Shaping an antibody to the loops of a RidA family protein

The antibody covers a surface made mostly of loops on a RidA family protein from Actinomycetota. Acidic side chains lie there among prolines, glycines and an arginine, with a helix at the edge. All structures and binding outcomes here come from computation, not measurement.

Target: MVQPAGHYELYTTEQGWVFVSGQTGEDGDRLAPDLSAQTAQAIRNIATILEGAGASLEDVKKTTCFLANIDDFAEFNAAYARGMGTAKPARSTVGVAGLPDGALVEIEAWAFLRQ

Starting antibody Fv: VH: EVKLEESGGGLVQPGGSMKLSCATSGFFFGLYLMDWVRQSPEKGLEWVAEIRSPYKGGATYYAESVKGRFTISRDDSKRRVYLQMNTLRAEDTGIYYCTGSKNKSTGLEYWGQGTLVTVSA VL: DVVMTQTPLSLPVSLGNQASISCRSSQSLVDSFGVIYLHWYLQKPGQSPKLLIYKGSERASGVPDRFSGSGSGTDFTLKISRVEAEDLGVYFCSQSFDRPRTFGSGTKLEIK

Structure prediction before any mutation:
Amino acid sequence: MVQPAGHYELYTTEQGWVFVSGQTGEDGDRLAPDLSAQTAQAIRNIATILEGAGASLEDVKKTTCFLANIDDFAEFNAAYARGMGTAKPARSTVGVAGLPDGALVEIEAWAFLRQ
Amino acid sequence: EVKLEESGGGLVQPGGSMKLSCATSGFFFGLYLMDWVRQSPEKGLEWVAEIRSPYKGGATYYAESVKGRFTISRDDSKRRVYLQMNTLRAEDTGIYYCTGSKNKSTGLEYWGQGTLVTVSA
Amino acid sequence: DVVMTQTPLSLPVSLGNQASISCRSSQSLVDSFGVIYLHWYLQKPGQSPKLLIYKGSERASGVPDRFSGSGSGTDFTLKISRVEAEDLGVYFCSQSFDRPRTFGSGTKLEIK
């Protein structure tokens, strides 16, 4: 997973909400080789962070997905669906001017824990 | 067009100090890792220091031979990288290159022309 | 530190012939994703090094397809299928798997 490298936390919580910082397709300092692999890794990173907060992907209510190249949407969408499994939150997907370290995708998530 | 241009090299006595500068243009500087690499006849190409993008906290890393003596820094508003070299030794003599890369797996994508540093009494 | 061993150190070749340069690392340069952290650079006379091949086999922008990289693990090869005069210079392999980044000692490609 991608550790905080600036003035932010991996996640924060408030009144049942869990706000997960944007995750790229890195594991430590190693970046996965292509868009599909990076999407899968970004989702695994989110799942790992959620586990630390007592949540799972099934608790995610919203994702925002940033693509270095919007023309990659079809490949991203297929990998995202595989990585999210049965979880199907609201989603925004946008192209951006660039992502750090040559990342092709970054995903942030908002989760809600009932009770 | 990508350009990297080093400056600040020259002749310096052992124990002296020197600051190298690298002016860059033509790429998204704030998203890149920047490295200094030096070259000498005796040791060939030798990595010296790296500074990560601000998005990765601007983390710095140094070759063991220069730790505590050299400091890499960056000014993203000016798109410049610096190498402050203190307590210089004869073995620090060489051509110093400024380099840039997206990440570790792409290799050093961009190289300047180099600036010569000579450490001699 | 990862040691990079290049052979040969000098490679005389006739124009139009194939050239092959070997690079061996003291440890695997392949991560758990299968990404290869082995790169090749060419330093032409009077110039700085320039990236030629990255990730073991990917050509950098503007590099002709007569250059090819291969290998995995600890053994890597750069091939030039038809050497041209502009290919002369010193070829370096390098690893970025672990810090410090390290370089081979270079292979000087010269015309016979």

Numbering is sequential along each chain. Residues marked heavy or light belong to the antibody, and each mutant is built on the running best, initially the starting design.

When heavy S53N and Y55F are introduced, predicted binding improves. In CDR-H2, the serine only grazes target D101, whereas the longer asparagine hydrogen-bonds to it. Phenylalanine keeps the tyrosine's packing on target P100. The new bond is a plausible cause, though the mutations are not tested separately. Both carry forward.

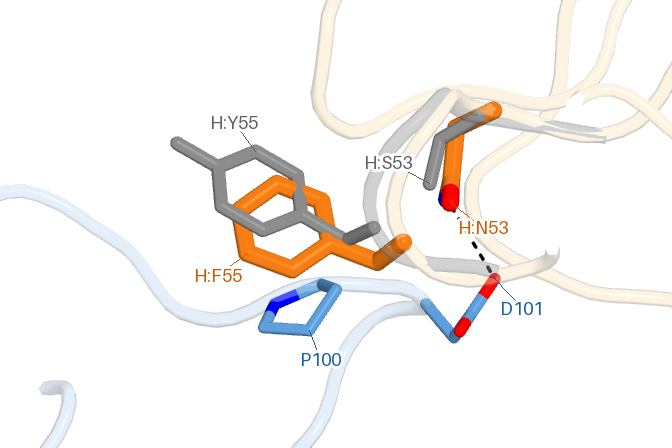
Heavy S53N and Y55F beside target P100 and D101, with old side chains gray, new ones orange and target residues blue. In every panel, a dashed line is a polar contact in that particular model; the text counts only contacts that most of the models share.

Applied to the running best, heavy F28Y and F55Y with light F33T strongly disfavor predicted binding. No reliable pose emerges. The small threonine replaces a CDR-L1 ring that rests against target D27, R30 through P33, and Q41, making it a likely but unproven culprit.

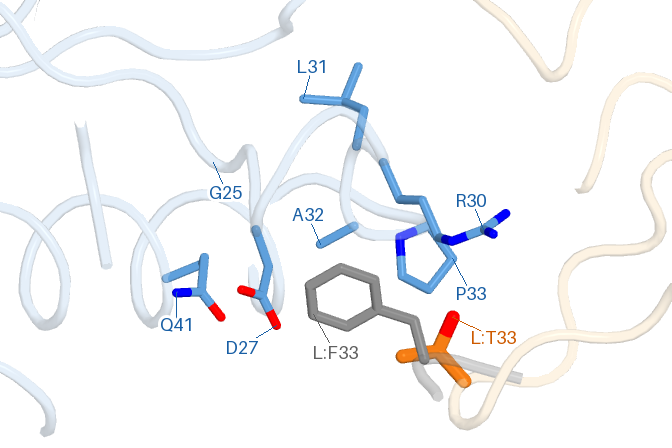
Light F33T with target D27, R30 through P33, and Q41.

Our model estimates that heavy R52G and F55H with light D31K greatly diminish binding. The complex cannot be placed with confidence. Glycine removes the arginine that forms salt bridges with target D29 and D101, while lysine puts a positive charge where aspartate met target R30. Either could be costly.

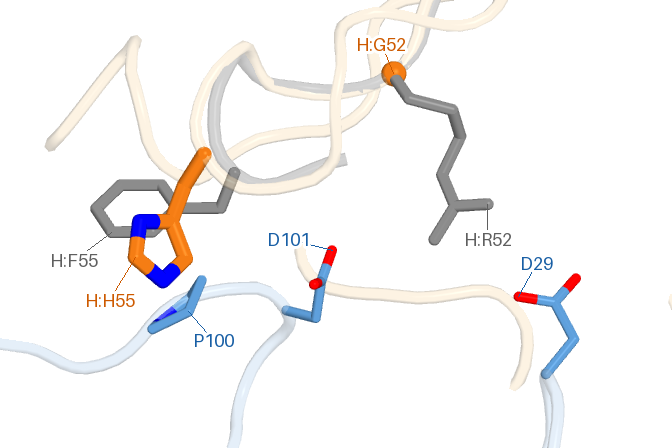
Heavy R52G and F55H, laid onto the earlier design's pose, with target D29, P100 and D101.

In this model, heavy N103Y appears to leave the antibody worse at binding. The CDR-H3 asparagine hydrogen-bonds to the backbone of target D101. Tyrosine instead bonds to target E26 and the backbone of D29 and R30, but heavy R52 loses target D29 and heavy L31 loses its backbone bond to target D101. The bulky ring may unsettle its neighbors.

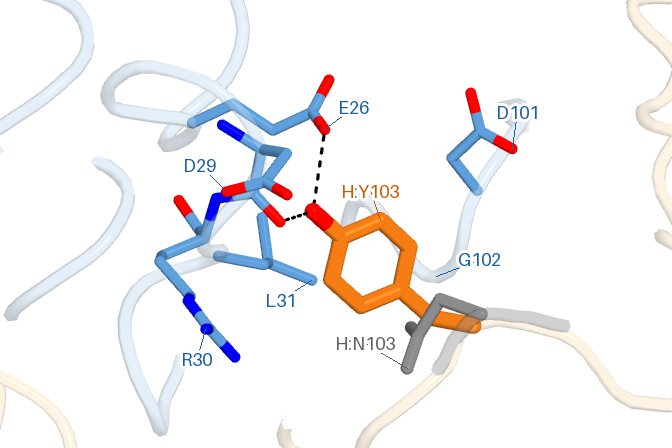
Heavy N103Y among target E26, D29, R30, L31 and D101.

If heavy F28Q is tested, it is expected to come out ahead of the running best. The CDR-H1 phenylalanine only brushes target A97, while glutamine hydrogen-bonds to that residue's backbone. A flexible amide seems to suit this exposed backbone better than a ring does. The mutation is kept.

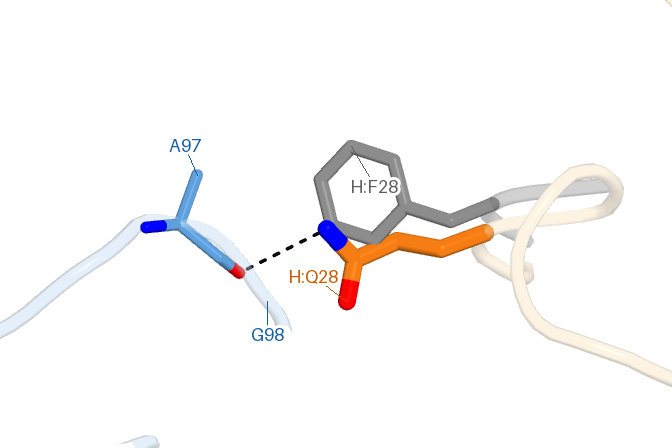
Heavy F28Q near target A97 and G98.

When heavy L31I and G57D and light Y37D enter the running best, predicted binding declines. Isoleucine loses the leucine's packing on target G98, while heavy D57 gains contact with target A5. Light D37 trades the tyrosine's packing on target R30 for a salt bridge, but light D98 loses its own, so the charge pairing merely moves.

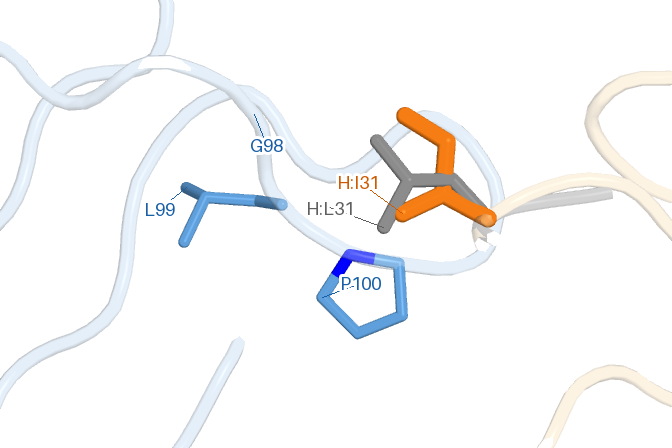
Heavy L31I against target G98, L99 and P100.

Applied together, heavy Q28Y and K56L with light F97Q strongly disfavor computed binding. No dependable pose results. The mutations remove the amide bonded to target A97, the lysine paired with target E26 and D101, and a ring against target R30. Their separate costs are unknown.

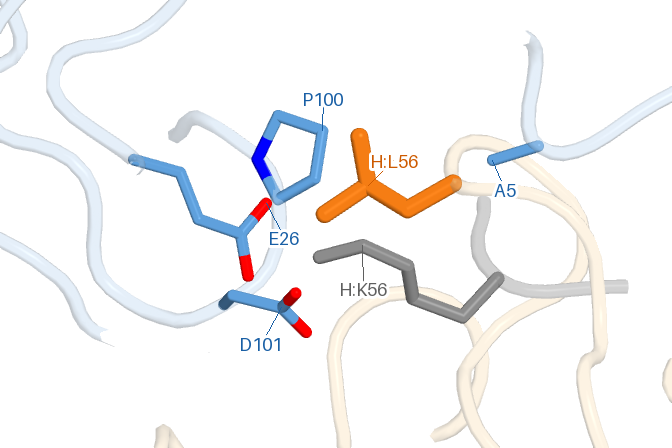
Heavy K56L near target E26, P100 and D101.

The model estimates that heavy Q28L with light F33L and K55G sharply diminishes binding. Heavy L28 cannot hydrogen-bond to target A97, and light G55 gives up a faint contact with target P33. Light L33 packs only on target R30 and A32, suggesting that leucine cannot replace the ring's broad face.

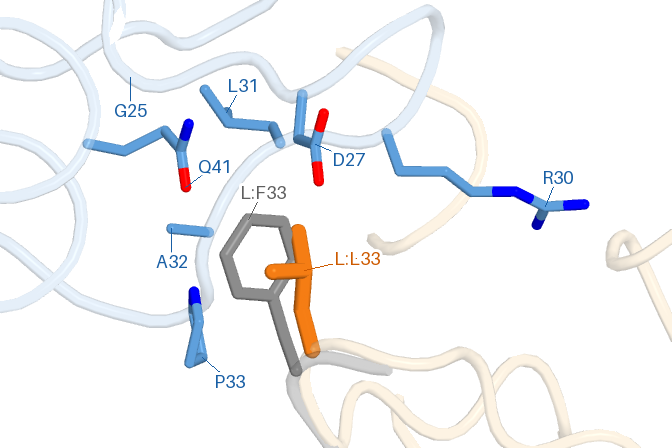
Light F33L with target D27, R30 through P33, and Q41.

In this model, heavy L31Y with light F33Y and Y37N appears to leave binding far weaker. Heavy Y31 loses packing on target L99. Light Y33 hydrogen-bonds to target Q41 but no longer packs on target R30 or L31. Light N37 and D98 also lose target R30, so stripping partners from this arginine may outweigh the bonds gained.

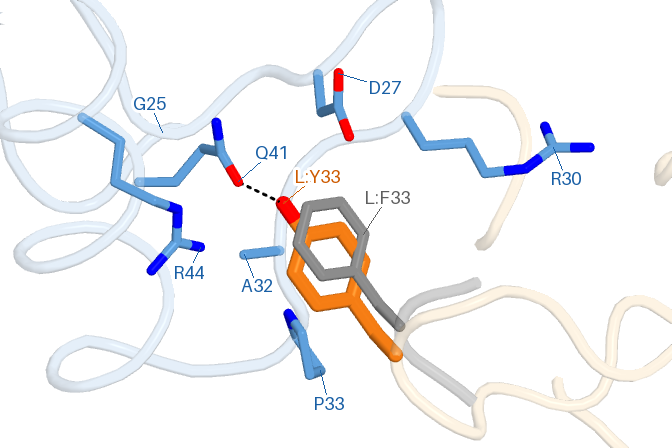
Light F33Y with target D27, R30, A32, P33 and Q41.

If heavy N53R and light F33W are tested, they are predicted to fall far behind the running best. Arginine turns the hydrogen bond to target D101 into a salt bridge, and tryptophan keeps the phenylalanine's partners. However, heavy Q28 loses target A97, and heavy L31 loses target L99 and D101. The larger side chains may shift CDR-H1 out of place.

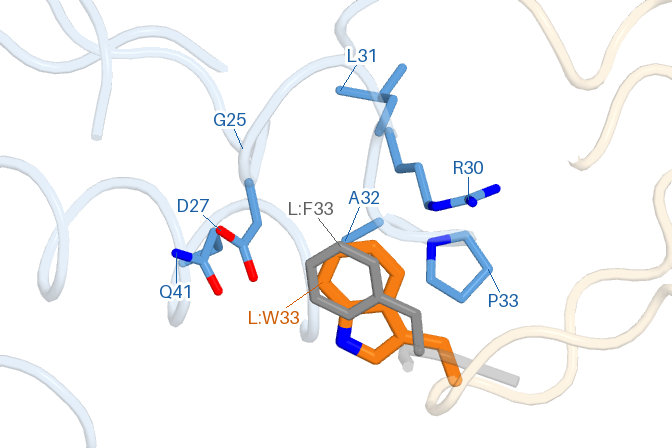
Light F33W with target D27, R30 through P33, and Q41.

When heavy L31F and F55S and light D98L are introduced, predicted binding drops steeply. Heavy S55 still meets target P100 and adds a hydrogen bond to target D101, but heavy F31 loses the backbone bond there. Heavy Q28 also loses target A97. Light L98 cannot form the aspartate's salt bridge with target R30, which probably contributes.

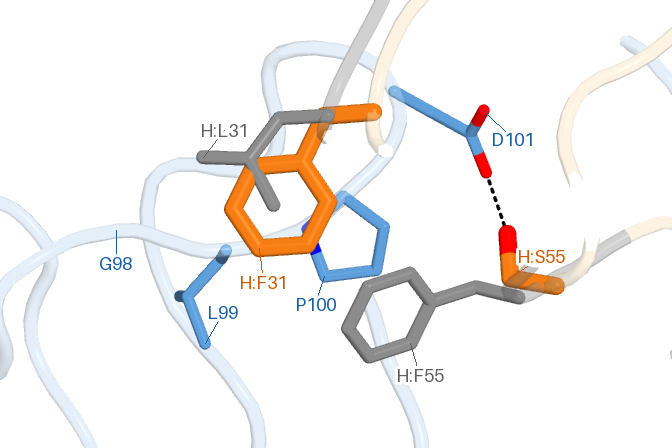
Heavy L31F and F55S along target G98 through D101.

Applied to the running best, heavy L33M and P54A with light F97Y favor predicted binding. Heavy position 33 has no stable target contact before or after, and the new alanine just grazes target A5. In CDR-L3, tyrosine keeps the phenylalanine's packing and backbone hydrogen bond with target R30. These contacts do not explain the gain. All three mutations carry forward.

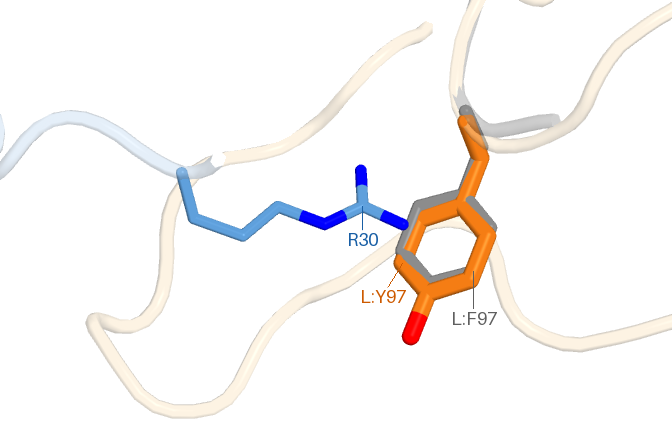
Light F97Y beside target R30.

Our model estimates that heavy K102S leaves binding about the same. Lysine packs on target G102, whereas serine makes a backbone hydrogen bond with it, so the long, charged side chain seems dispensable. The running best keeps its lysine.

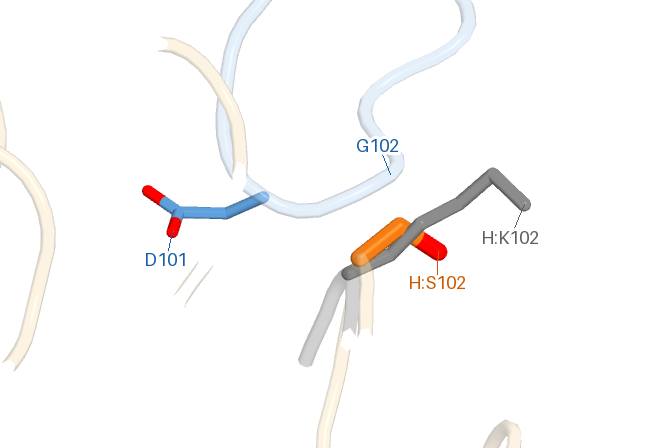
Heavy K102S near target D101 and G102.

In this model, heavy N53S and F55Y appear to make the antibody worse at binding. Restoring these starting residues removes the asparagine's hydrogen bond to target D101, while packing on target P100 persists. This agrees with the first mutant, though again the pair changes together.

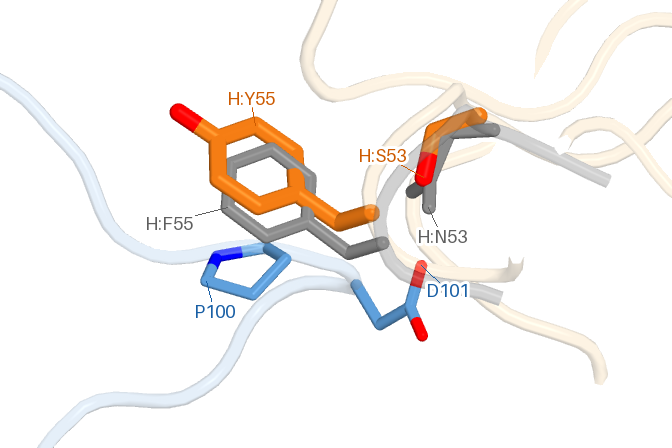
Heavy N53S and F55Y beside target P100 and D101.

If light Y37R and Y97R are tested, they are expected to trail the running best by a wide margin. Both tyrosines pack on target R30, but light R37 hardly reaches it and light R97 has no lasting target contact. Heavy K104 also loses its salt bridge with target D29. Repulsion between arginines is a likely explanation.

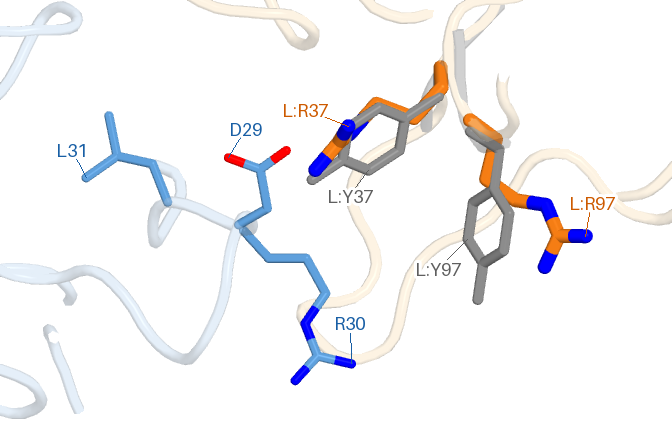
Light Y37R and Y97R near target D29, R30 and L31.

When light F33W, Y37K and S96T are introduced, computed binding declines sharply. Tryptophan misses target D27 and L31, which phenylalanine covers. Neither the lysine nor the threonine holds a target contact, and light Y97 stops packing on target R30. The aromatic surroundings of that arginine seem to come apart.

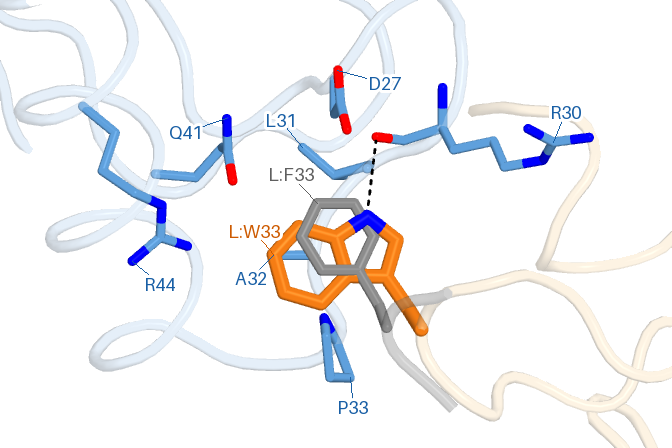
Light F33W with target D27, R30 through P33, and Q41.

Applied alone, light V35Y strongly disfavors predicted binding. Both side chains pack on target P33, but with tyrosine present, nearby light F33 loses target R30. The extra bulk probably disturbs the fit of CDR-L1.

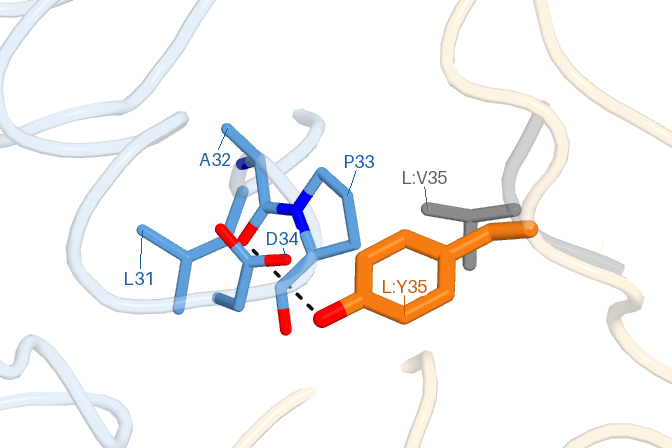
Light V35Y near target A32, P33 and D34.

The best design overall carries heavy F28Q, L33M, S53N, P54A and Y55F, plus light F97Y. It has a confidently modelled interface and is predicted to bind far better than the start.

Final antibody Fv: VH: EVKLEESGGGLVQPGGSMKLSCATSGFQFGLYMMDWVRQSPEKGLEWVAEIRNAFKGGATYYAESVKGRFTISRDDSKRRVYLQMNTLRAEDTGIYYCTGSKNKSTGLEYWGQGTLVTVSA VL: DVVMTQTPLSLPVSLGNQASISCRSSQSLVDSFGVIYLHWYLQKPGQSPKLLIYKGSERASGVPDRFSGSGSGTDFTLKISRVEAEDLGVYFCSQSYDRPRTFGSGTKLEIK

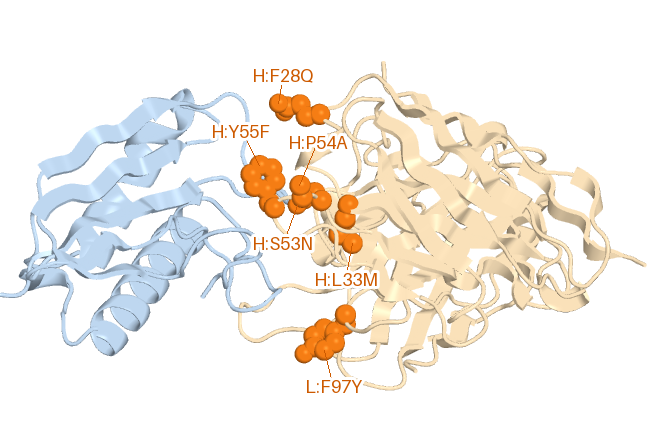
The final complex, with the target pale blue, the antibody pale orange and side chains that differ from the start as orange spheres.

Around target R30, the predictions favor aromatic packing from light F33, Y37 and Y97, with acidic light D31 and D98 retained and a compact valine at light 35. Every mutant replacing light F33 or Y37 fares worse, although each includes other changes.

Along target A97 through D101, they favor a backbone-bonding amide at heavy 28, leucine at heavy 31, and asparagine at heavy 53 paired with phenylalanine at heavy 55. The acidic target residues E26, D29 and D101 are met by basic heavy R52, K56 and K104, while heavy 102 tolerates serine.

The predictions argue against new positive charge on the light chain near target R30, bulky rings at light 35 or heavy 103, and new contacts gained at the expense of established neighboring ones.